Client: What surface does this nanobody cover on its target, a response regulator from a Pseudomonadota bacterium? Here are the sequences.

Target: MFEVKDNEGDKMMPSYRSVSSVPKLSIAYSSSSSRRPHNQRRLSALIVDDAPENLFLLSKILATRGIRVELAVDGAEAIQKALAGHHDFILMDMEMPVIDGYDSTKILRENGYDRPIIALTAHRQPKDHKKILAAGCVAHLTKPIDFELLFRTISKWTDVDVKDRIDLG

Starting binder: QVQLVESGGGLVQAGGSLRLSCAASRSISSLLIIGWYRQAPGKQRELVADINRRGITDYADSVKGRFTIARDNAKNTAYLQMNSLKPEDTAVYYCNAMLRGGIRDALWGQGTQVTVSS

Backbone model:
């Protein structure tokens, strides 16, 4: 059973009350009247996969929702970047050489990493799902990735609605 | 420290309804996900339903269409309306809440028994 820690931070709309604060991205100069409380920040993701095609595809798809992306090509790089950075979530390929996604996830959790890790795998067996959760992932997506399910999953675990942002313009 | 207060369990006939409630003992602005897991004897604990602060829900396939989760953010309380109950729904239901979206900050209730008689 986990202990509660003081978690500031999921809310940049510092609110004085229930916040329906500012409607527009305050990072844009034109609509920001108060800089602090309601700046809509972009989600940041770490994508981990040893296949360049997968990294490229996921980078492009996440960009359509305004998500900033950092890449890692293996488990060692993933551990280094996740612990050094401030990503909102990780997309973790579970099948990688040397340090796979299971071991990478366990190492991250052992080192205090507390953000969502979403597993990506080609395996569909129920046994694989149990192993993924036991390693410390919050969710599991099978390849080929259903992008509607991907964005619903990201929205749920980051508390930012990204599935309806196809037309930001 | 934050505690989850559960209510609403009990014994009900098949086809009946129950409403579970789960409230955090104090207001927490970062309470991201709240919901229920259940564990029947000899089975692993499984997700029943959860809901995040924005109303995004997830349901187990076995309860879709019969159970509805709702959340009152002002009270940090979630409600699980359980309709058309079946004997297969018999389990201990555990309230669960997650801060910051990670398992390190998860809170669990003590569990409440739901028993559905045929």
């Amino acid at each position: 059973m986990f202990e509660v820690k003081d978690n500031e931070g999921d809310k940049m709309m510092p609110s004085y009350r229930s916040v329906s604060s500012v409607p527009k991205l305050s990072i844009a100069y034109s609509s920001s009247s108060s800089r602090r409380p309601h700046n809509q920040r972009r989600l940041s993701a770490l994508i981990v996969d040893d296949a360049p095609e997968n990294l490229f595809l996921l980078s492009k798809i996440l960009a359509t929702r305004g998500i900033r992306v950092e890449l890692a090509v293996d488990g060692a790089e993933a551990i280094q970047k996740a612990l050094a950075g401030h990503h909102d979530f990780i997309l973790m390929d579970m099948e990688m050489p040397v340090i796979d996604g299971y071991d990478s996830t366990k190492i991250l959790r052992e080192n205090g990493y507390d953000r969502p890790i979403i597993a990506l795998t080609a395996h569909r067996q129920p046994k694989d799902h149990k192993k993924i959760l036991a390693a410390g992932c919050v969710a599991h997506l099978t390849k080929p990735i259903d992008f509607e399910l991907l964005f619903r999953t990201i929205s749920k675990w980051t508390d930012v609605d990204v599935k309806d942002r196809i037309d930001l313009g | 420290q934050v505690q989850l207060v559960e209510s609403g369990g009990g014994l009900v006939q098949a086809g009946g309804s129950l409403r579970l409630s789960c409230a955090a003992s104090r207001s927490i602005s970062s309470l991201l996900i709240i919901g229920w897991y259940r564990q029947a004897p000899g089975k692993q604990r499984e997700l029943v339903a959860d809901i995040n602060r924005r109303g995004i829900t997830d349901y187990a396939d076995s309860v879709k269409g019969r159970f509805t989760i709702a959340r009152d953010n002002a009270k940090n309380t979630a409600y699980l309306q359980m309709n058309s109950l079946k004997p297969e729904d018999t389990a201990v239901y555990y309230c669960n809440a997650m801060l910051r979206g990670g398992i390190r900050d998860a809170l669990w209730g003590q569990g409440t028994q739901v028993t559905v008689s045929s």

Consultant: It covers the end of a helix, the loop after it and a second loop nearby. Numbering runs sequentially along each chain, without an antibody scheme. The binder's CDR1 and CDR2 meet target Arg152, Lys156, Trp157 and Asp159, while CDR3 reaches toward target Gly112 and Asp114. All structures and outcomes here are computed, and none has been measured in an experiment.

Client: Each step makes swaps in the incumbent, the best binder so far. What happens with I33L and R104M?

Consultant: The variant is predicted to bind worse. In the incumbent, Ile33 rests against target Lys156 and Trp157, and binder Arg104 hydrogen-bonds to the backbone of target Gly112. Methionine's side chain cannot donate that bond, but the variant has no reliable pose to show which swap matters.

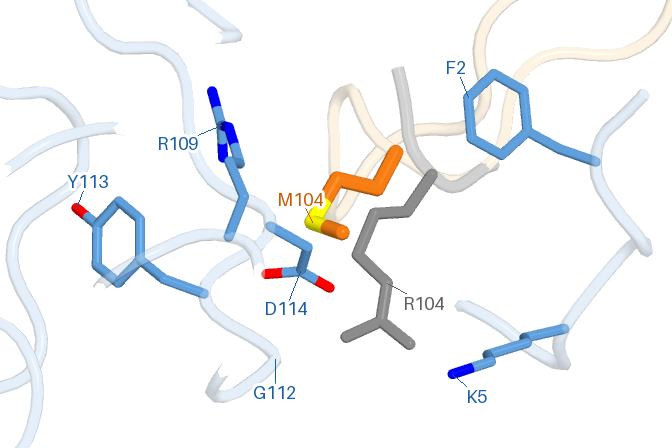
R104M near target Arg109, Gly112 and Asp114, with the old side chain gray, the new one orange and target residues blue. Only one of the repeated predictions is pictured each time, with dashes for its possible hydrogen bonds; some don't hold up in repeat predictions, and the text doesn't count them.

Client: What about L32R with G102A?

Consultant: The modelled interaction gets weaker. Binder Leu32 lies against target Asp159, and binder Gly102 grazes target Asp114. Arginine might seem a natural partner for aspartate, yet no dependable placement emerges, so the contacts leave the loss unexplained.

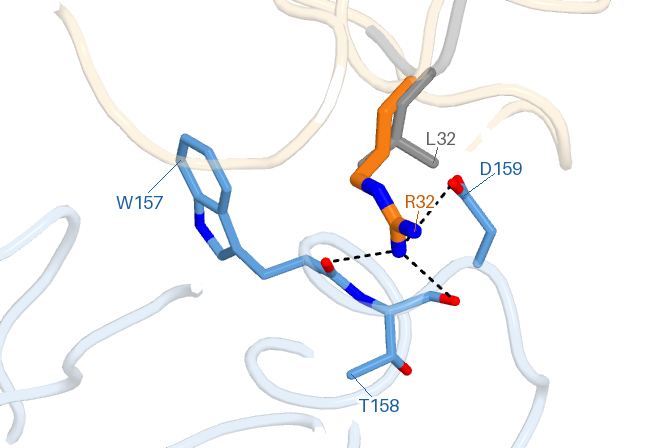
L32R beside target Trp157, Thr158 and Asp159.

Client: And T57D with R104N?

Consultant: This design is predicted to bind far better and becomes the incumbent. In CDR2, Asp57 keeps the backbone hydrogen bond that threonine makes to target Arg152, and its negative charge adds a salt bridge. In CDR3, Asn104 bonds to the backbone of target Arg109 instead of Gly112. The new charge pair plausibly helps, but the pose shifts and neither swap is tested alone.

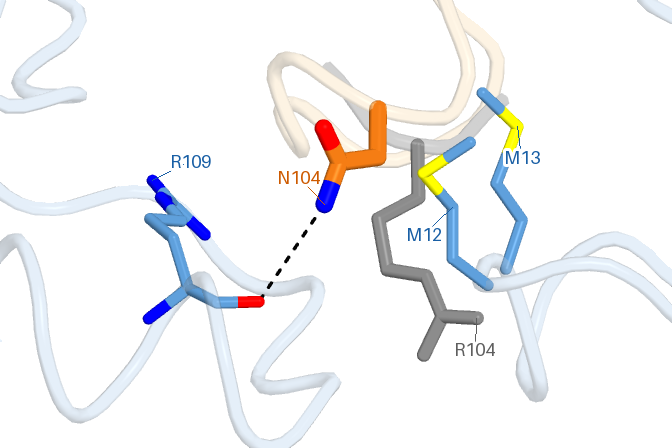
R104N with target Met12, Met13 and Arg109.

Client: How do D57Q and N104E fare?

Consultant: The modelled interaction gets much weaker. In a shifted pose, neutral Gln57 only brushes target Arg152, losing both the salt bridge and the hydrogen bond. Binder Glu104 gives up the bond to target Arg109 and finds no lasting partner. Either loss could contribute.

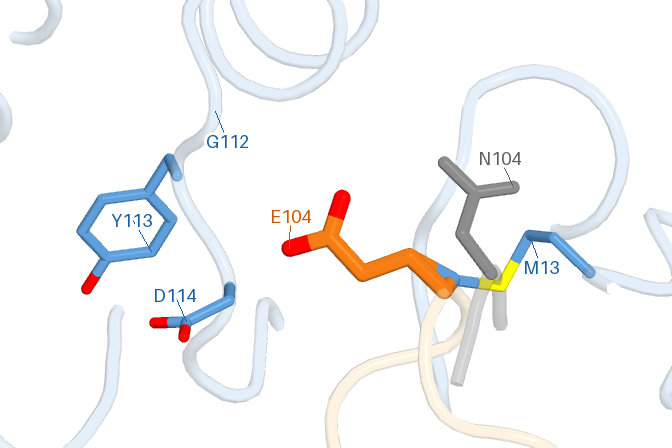
N104E with target Gly112, Tyr113 and Asp114.

Client: What comes of I33L with N104R?

Consultant: The pair is predicted to bind worse. Binder Leu33 touches target Lys156 and Trp157, as isoleucine does. The restored Arg104 leans on target Gly112 and Asp114 without asparagine's bond to target Arg109. That missing bond may matter, though leucine's different branching could also contribute to the changed pose.

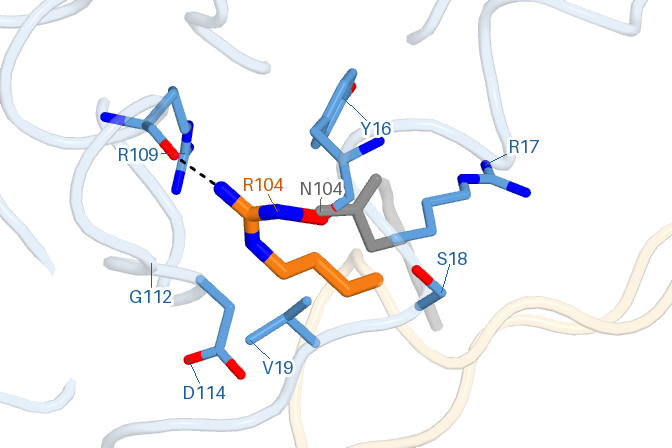
N104R near target Arg109, Gly112 and Asp114.

Client: Suppose the swaps are S29H and D57Q?

Consultant: Predicted binding is worse. Binder position 29, in CDR1, has no stable contact as either residue. Gln57 keeps the backbone bond to target Arg152 this time, but lacks the salt bridge, and the pose shifts. This suggests that the charge itself is useful.

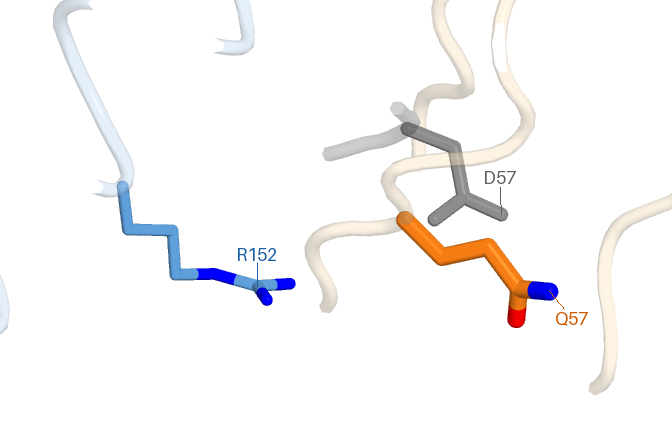
D57Q beside target Arg152.

Client: What do R26V and L32F do?

Consultant: They weaken the modelled interaction. Both sit in CDR1, where Val26 loses arginine's glancing contact with target Lys24. The larger Phe32 keeps leucine's contacts with target Trp157 and Asp159 and adds target Thr158, in a different pose. Touching more residues need not mean fitting better, and the cause stays unclear.

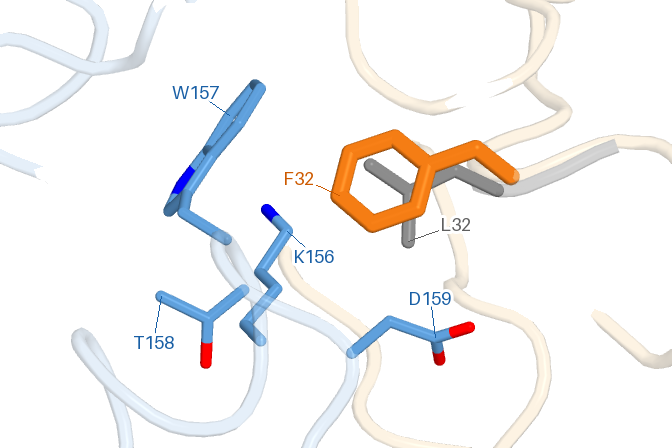
L32F with target Lys156, Trp157, Thr158 and Asp159.

Client: And D58Y together with L107I?

Consultant: That variant is predicted to bind far worse. The incumbent's Asp58, in CDR2, forms salt bridges with target Arg152 and Lys156, while its Leu107, in CDR3, touches target Tyr16. The variant cannot be placed with confidence. A bulky neutral ring between two positive side chains is a likely problem, although that swap is not isolated.

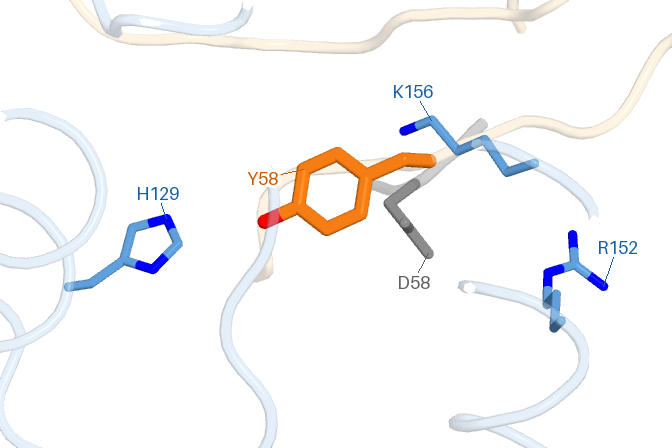
D58Y near target His129, Arg152 and Lys156.

Client: How about D57I and D58W?

Consultant: The modelled interaction becomes much weaker. These swaps remove both binder carboxylates that pair with target Arg152, one of which also serves target Lys156. No trustworthy pose results, presumably because hydrophobic side chains cannot replace the charge pairing on this basic helix.

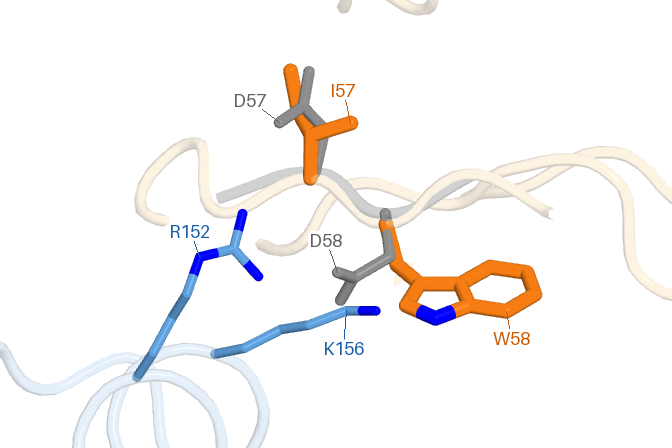
D58W and D57I with target Arg152 and Lys156.

Client: Where does a step with D50H and G101A lead?

Consultant: To far worse predicted binding. Binder Asp50, in CDR2, makes another salt bridge to target Lys156, and the backbone of binder Gly101, in CDR3, bonds to target Arg109. Histidine removes the negative charge, and alanine may restrict the loop's shape. Without a settled pose, I cannot separate these effects.

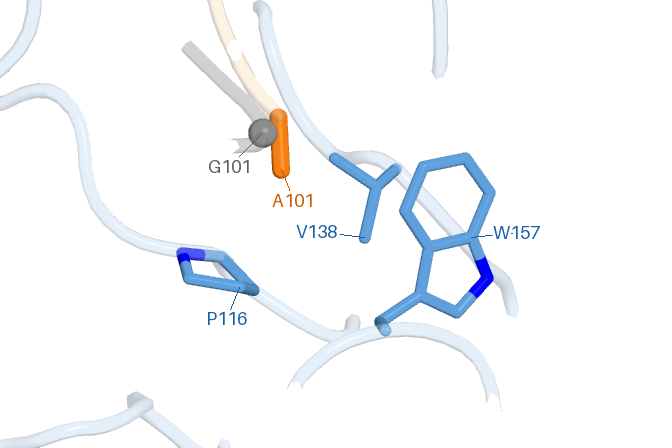
G101A near target Pro116, Val138 and Trp157.

Client: What is the result of I33F with A106I?

Consultant: It is predicted to bind much worse. Binder Ile33 sits against target Lys156 and Trp157, whereas binder Ala106 has no regular partner. The variant finds no convincing placement. A phenyl ring may crowd that central contact, or the larger residue at 106 may disturb CDR3.

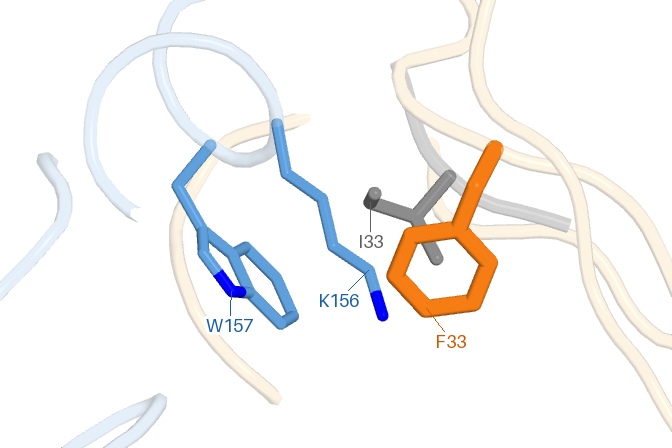
I33F beside target Lys156 and Trp157.

Client: And R26W with G101S?

Consultant: The computed interaction gets weaker. Trp26 loses arginine's light touch on target Lys24. As the pose shifts, Ser101 lies against target Asp114, and glycine's backbone bond to target Arg109 is gone. Glycine's flexibility may be what lets the loop make that bond.

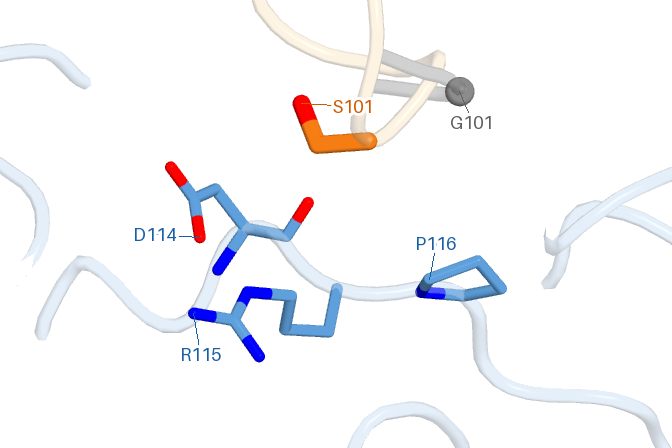
G101S with target Asp114, Arg115 and Pro116.

Client: What happens with R100G and G101Y?

Consultant: This binder is predicted to bind worse. The incumbent's Arg100 has a salt bridge to target Asp114, while Gly100 merely skims target Trp157. In a different pose, Tyr101 spreads over target Asp114, Arg115, Pro116, Val138 and Trp157 but lacks the backbone bond to target Arg109. The added packing apparently does not repay the lost polar contacts.

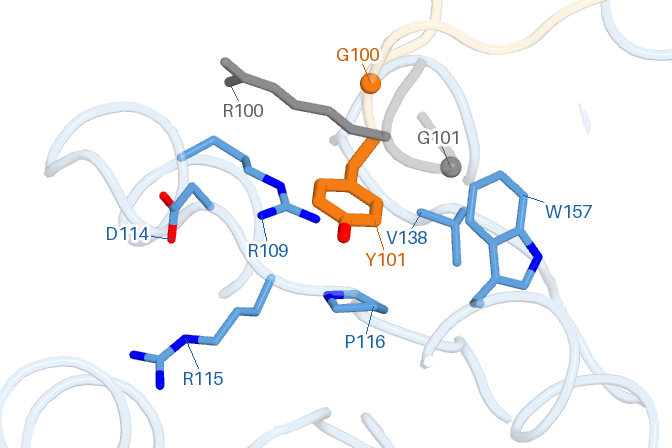
G101Y and R100G with target Arg109, Asp114, Arg115, Pro116, Val138 and Trp157.

Client: How do L99D and L107G turn out?

Consultant: The modelled interaction gets stronger, making this the incumbent. Before the swaps, CDR3 residues Leu99 and Leu107 touch target Ile27 and Tyr16, respectively. Afterward, Asp99 hardly reaches target Trp157, and Gly107 has no persistent contact. These contacts do not explain the gain. The pose is different, so a rearranged CDR3 is one possibility.

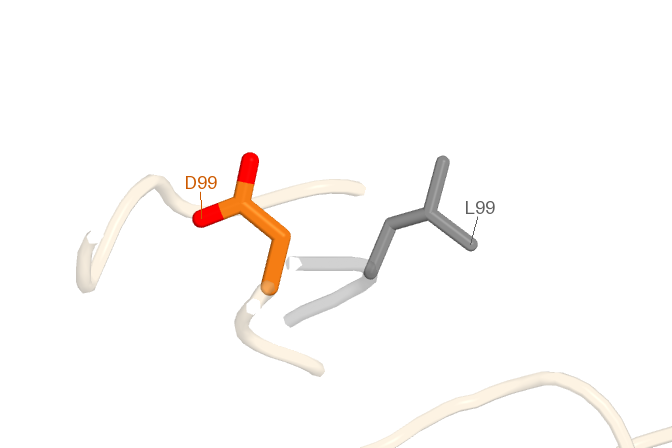
L99D, with no target residue close enough to be drawn.

Client: What about I33Y and N52D?

Consultant: Predicted binding is far worse. Binder Ile33 still meets target Lys156 and Trp157, and binder Asn52, in CDR2, hydrogen-bonds to that lysine's backbone. Aspartate lacks asparagine's donor group, and tyrosine may be too bulky, like phenylalanine earlier. Both ideas are inferences, since the variant has no reliable pose.

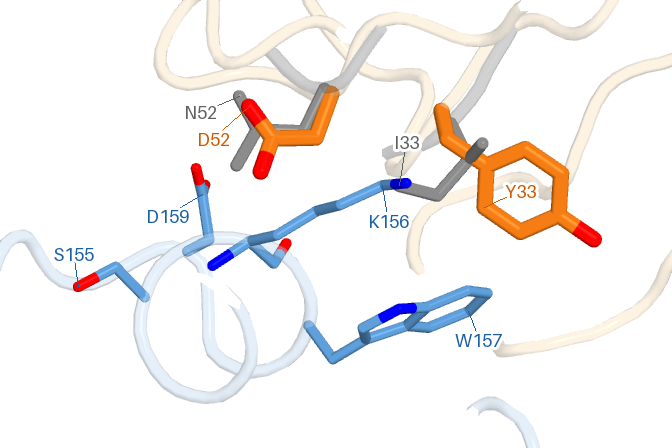
I33Y and N52D near target Ser155, Lys156, Trp157 and Asp159.

Client: And N52Y paired with D57N?

Consultant: The modelled interaction weakens greatly. Tyr52 removes the small amide that bonds to the backbone of target Lys156. Asn57 resembles aspartate in shape but has no charge to offer target Arg152. The variant's placement is uncertain, and either swap could be responsible.

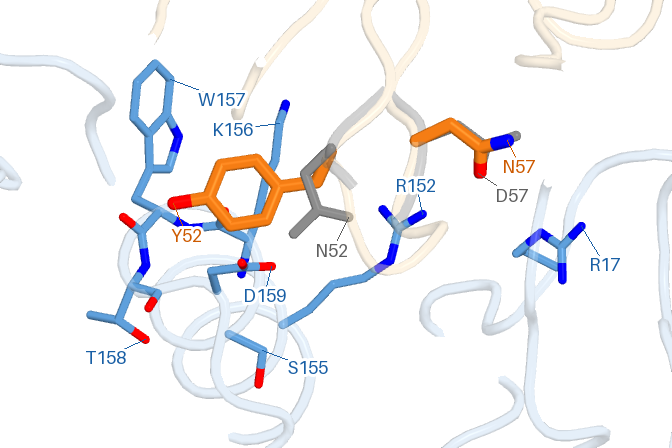
N52Y and D57N with target Arg152, Ser155, Lys156 and Asp159.

Client: What follows from R54H and D57Y?

Consultant: The design is predicted to bind worse. In CDR2, Arg54 forms a salt bridge with target Asp159, bonds to its backbone and touches target Val160. His54 still hydrogen-bonds to that aspartate but loses the salt bridge, while Tyr57 scarcely meets target Arg152. The shifted pose gives binder Asn52 a bond to the backbone of target Ser155, seemingly too little to offset the lost charge pairs.

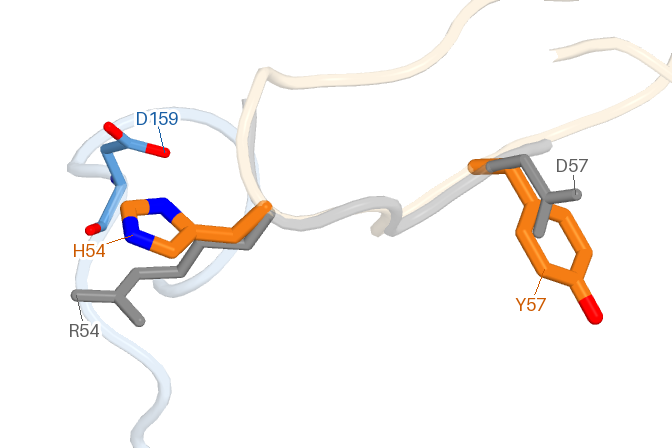
R54H and D57Y, shown with target Asp159.

Client: How does D50P with G55N fare?

Consultant: The modelled interaction gets far weaker. Proline removes the salt bridge from binder Asp50 to target Lys156 and may distort the backbone. Binder Gly55 has no consistent contact, though it could help CDR2 turn. No clear pose emerges to distinguish these explanations.

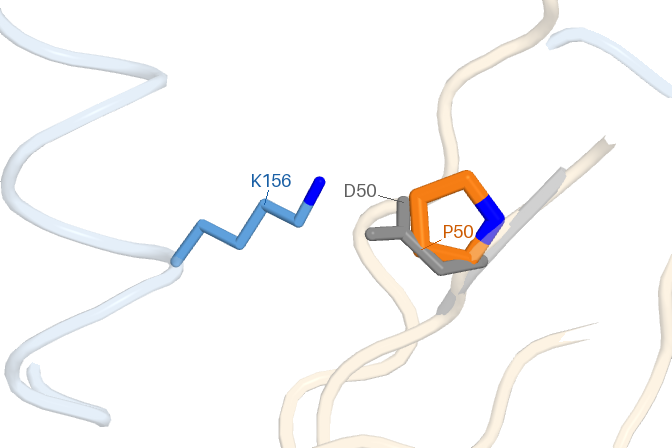
D50P beside target Lys156.

Client: Which design comes out best overall?

Consultant: The one carrying T57D, R104N, L99D and L107G. It is predicted to bind far better than the start, with moderate confidence in the modelled interface.

Final binder: QVQLVESGGGLVQAGGSLRLSCAASRSISSLLIIGWYRQAPGKQRELVADINRRGIDDYADSVKGRFTIARDNAKNTAYLQMNSLKPEDTAVYYCNAMDRGGINDAGWGQGTQVTVSS

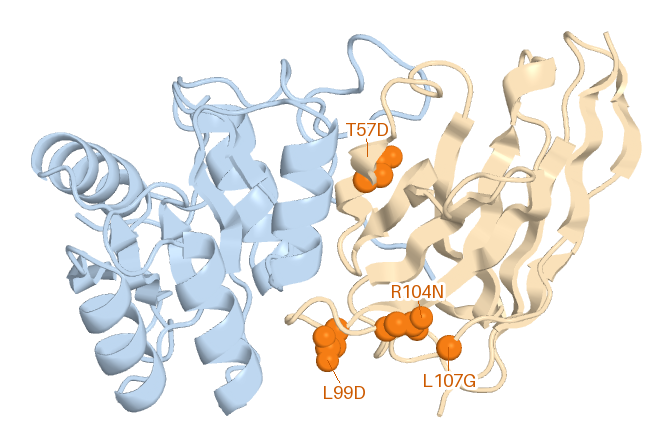
The whole final complex, with the target pale blue, the binder pale orange and side chains that differ from the start as orange spheres.

Client: So what does this target want from a binder?

Consultant: The predictions favor an acidic CDR2 facing the basic helix: binder Asp50 pairs with target Lys156, binder Asp57 with target Arg152, and binder Asp58 with both. Just past the helix the charges reverse, with binder Arg53 and Arg54 meeting target Asp159. Around these pairs, they favor a small hydrogen-bond donor at binder position 52 and aliphatic side chains at 32 and 33. Binder Ile56 also lies along the helix, and framework Gln44 bonds to target Lys130, though no swap tests them or Arg53.

In CDR3, the favored design keeps Gly101 for its backbone bond to target Arg109, and Arg100 against target Arg115 and Pro116, despite the nearby like charge. Binder Asp99, Asn104 and Gly107 arrive in favorable pairs of swaps, but their individual roles are unresolved.

The predictions argue against removing the CDR2 charges, putting aromatic rings at binder positions 33, 52, 57 or 58, and trading polar contacts for bulk in CDR3. Because every step changes two residues, the firmest lesson is the most repeated one: every variant that gives up binder Asp57 is predicted to bind worse.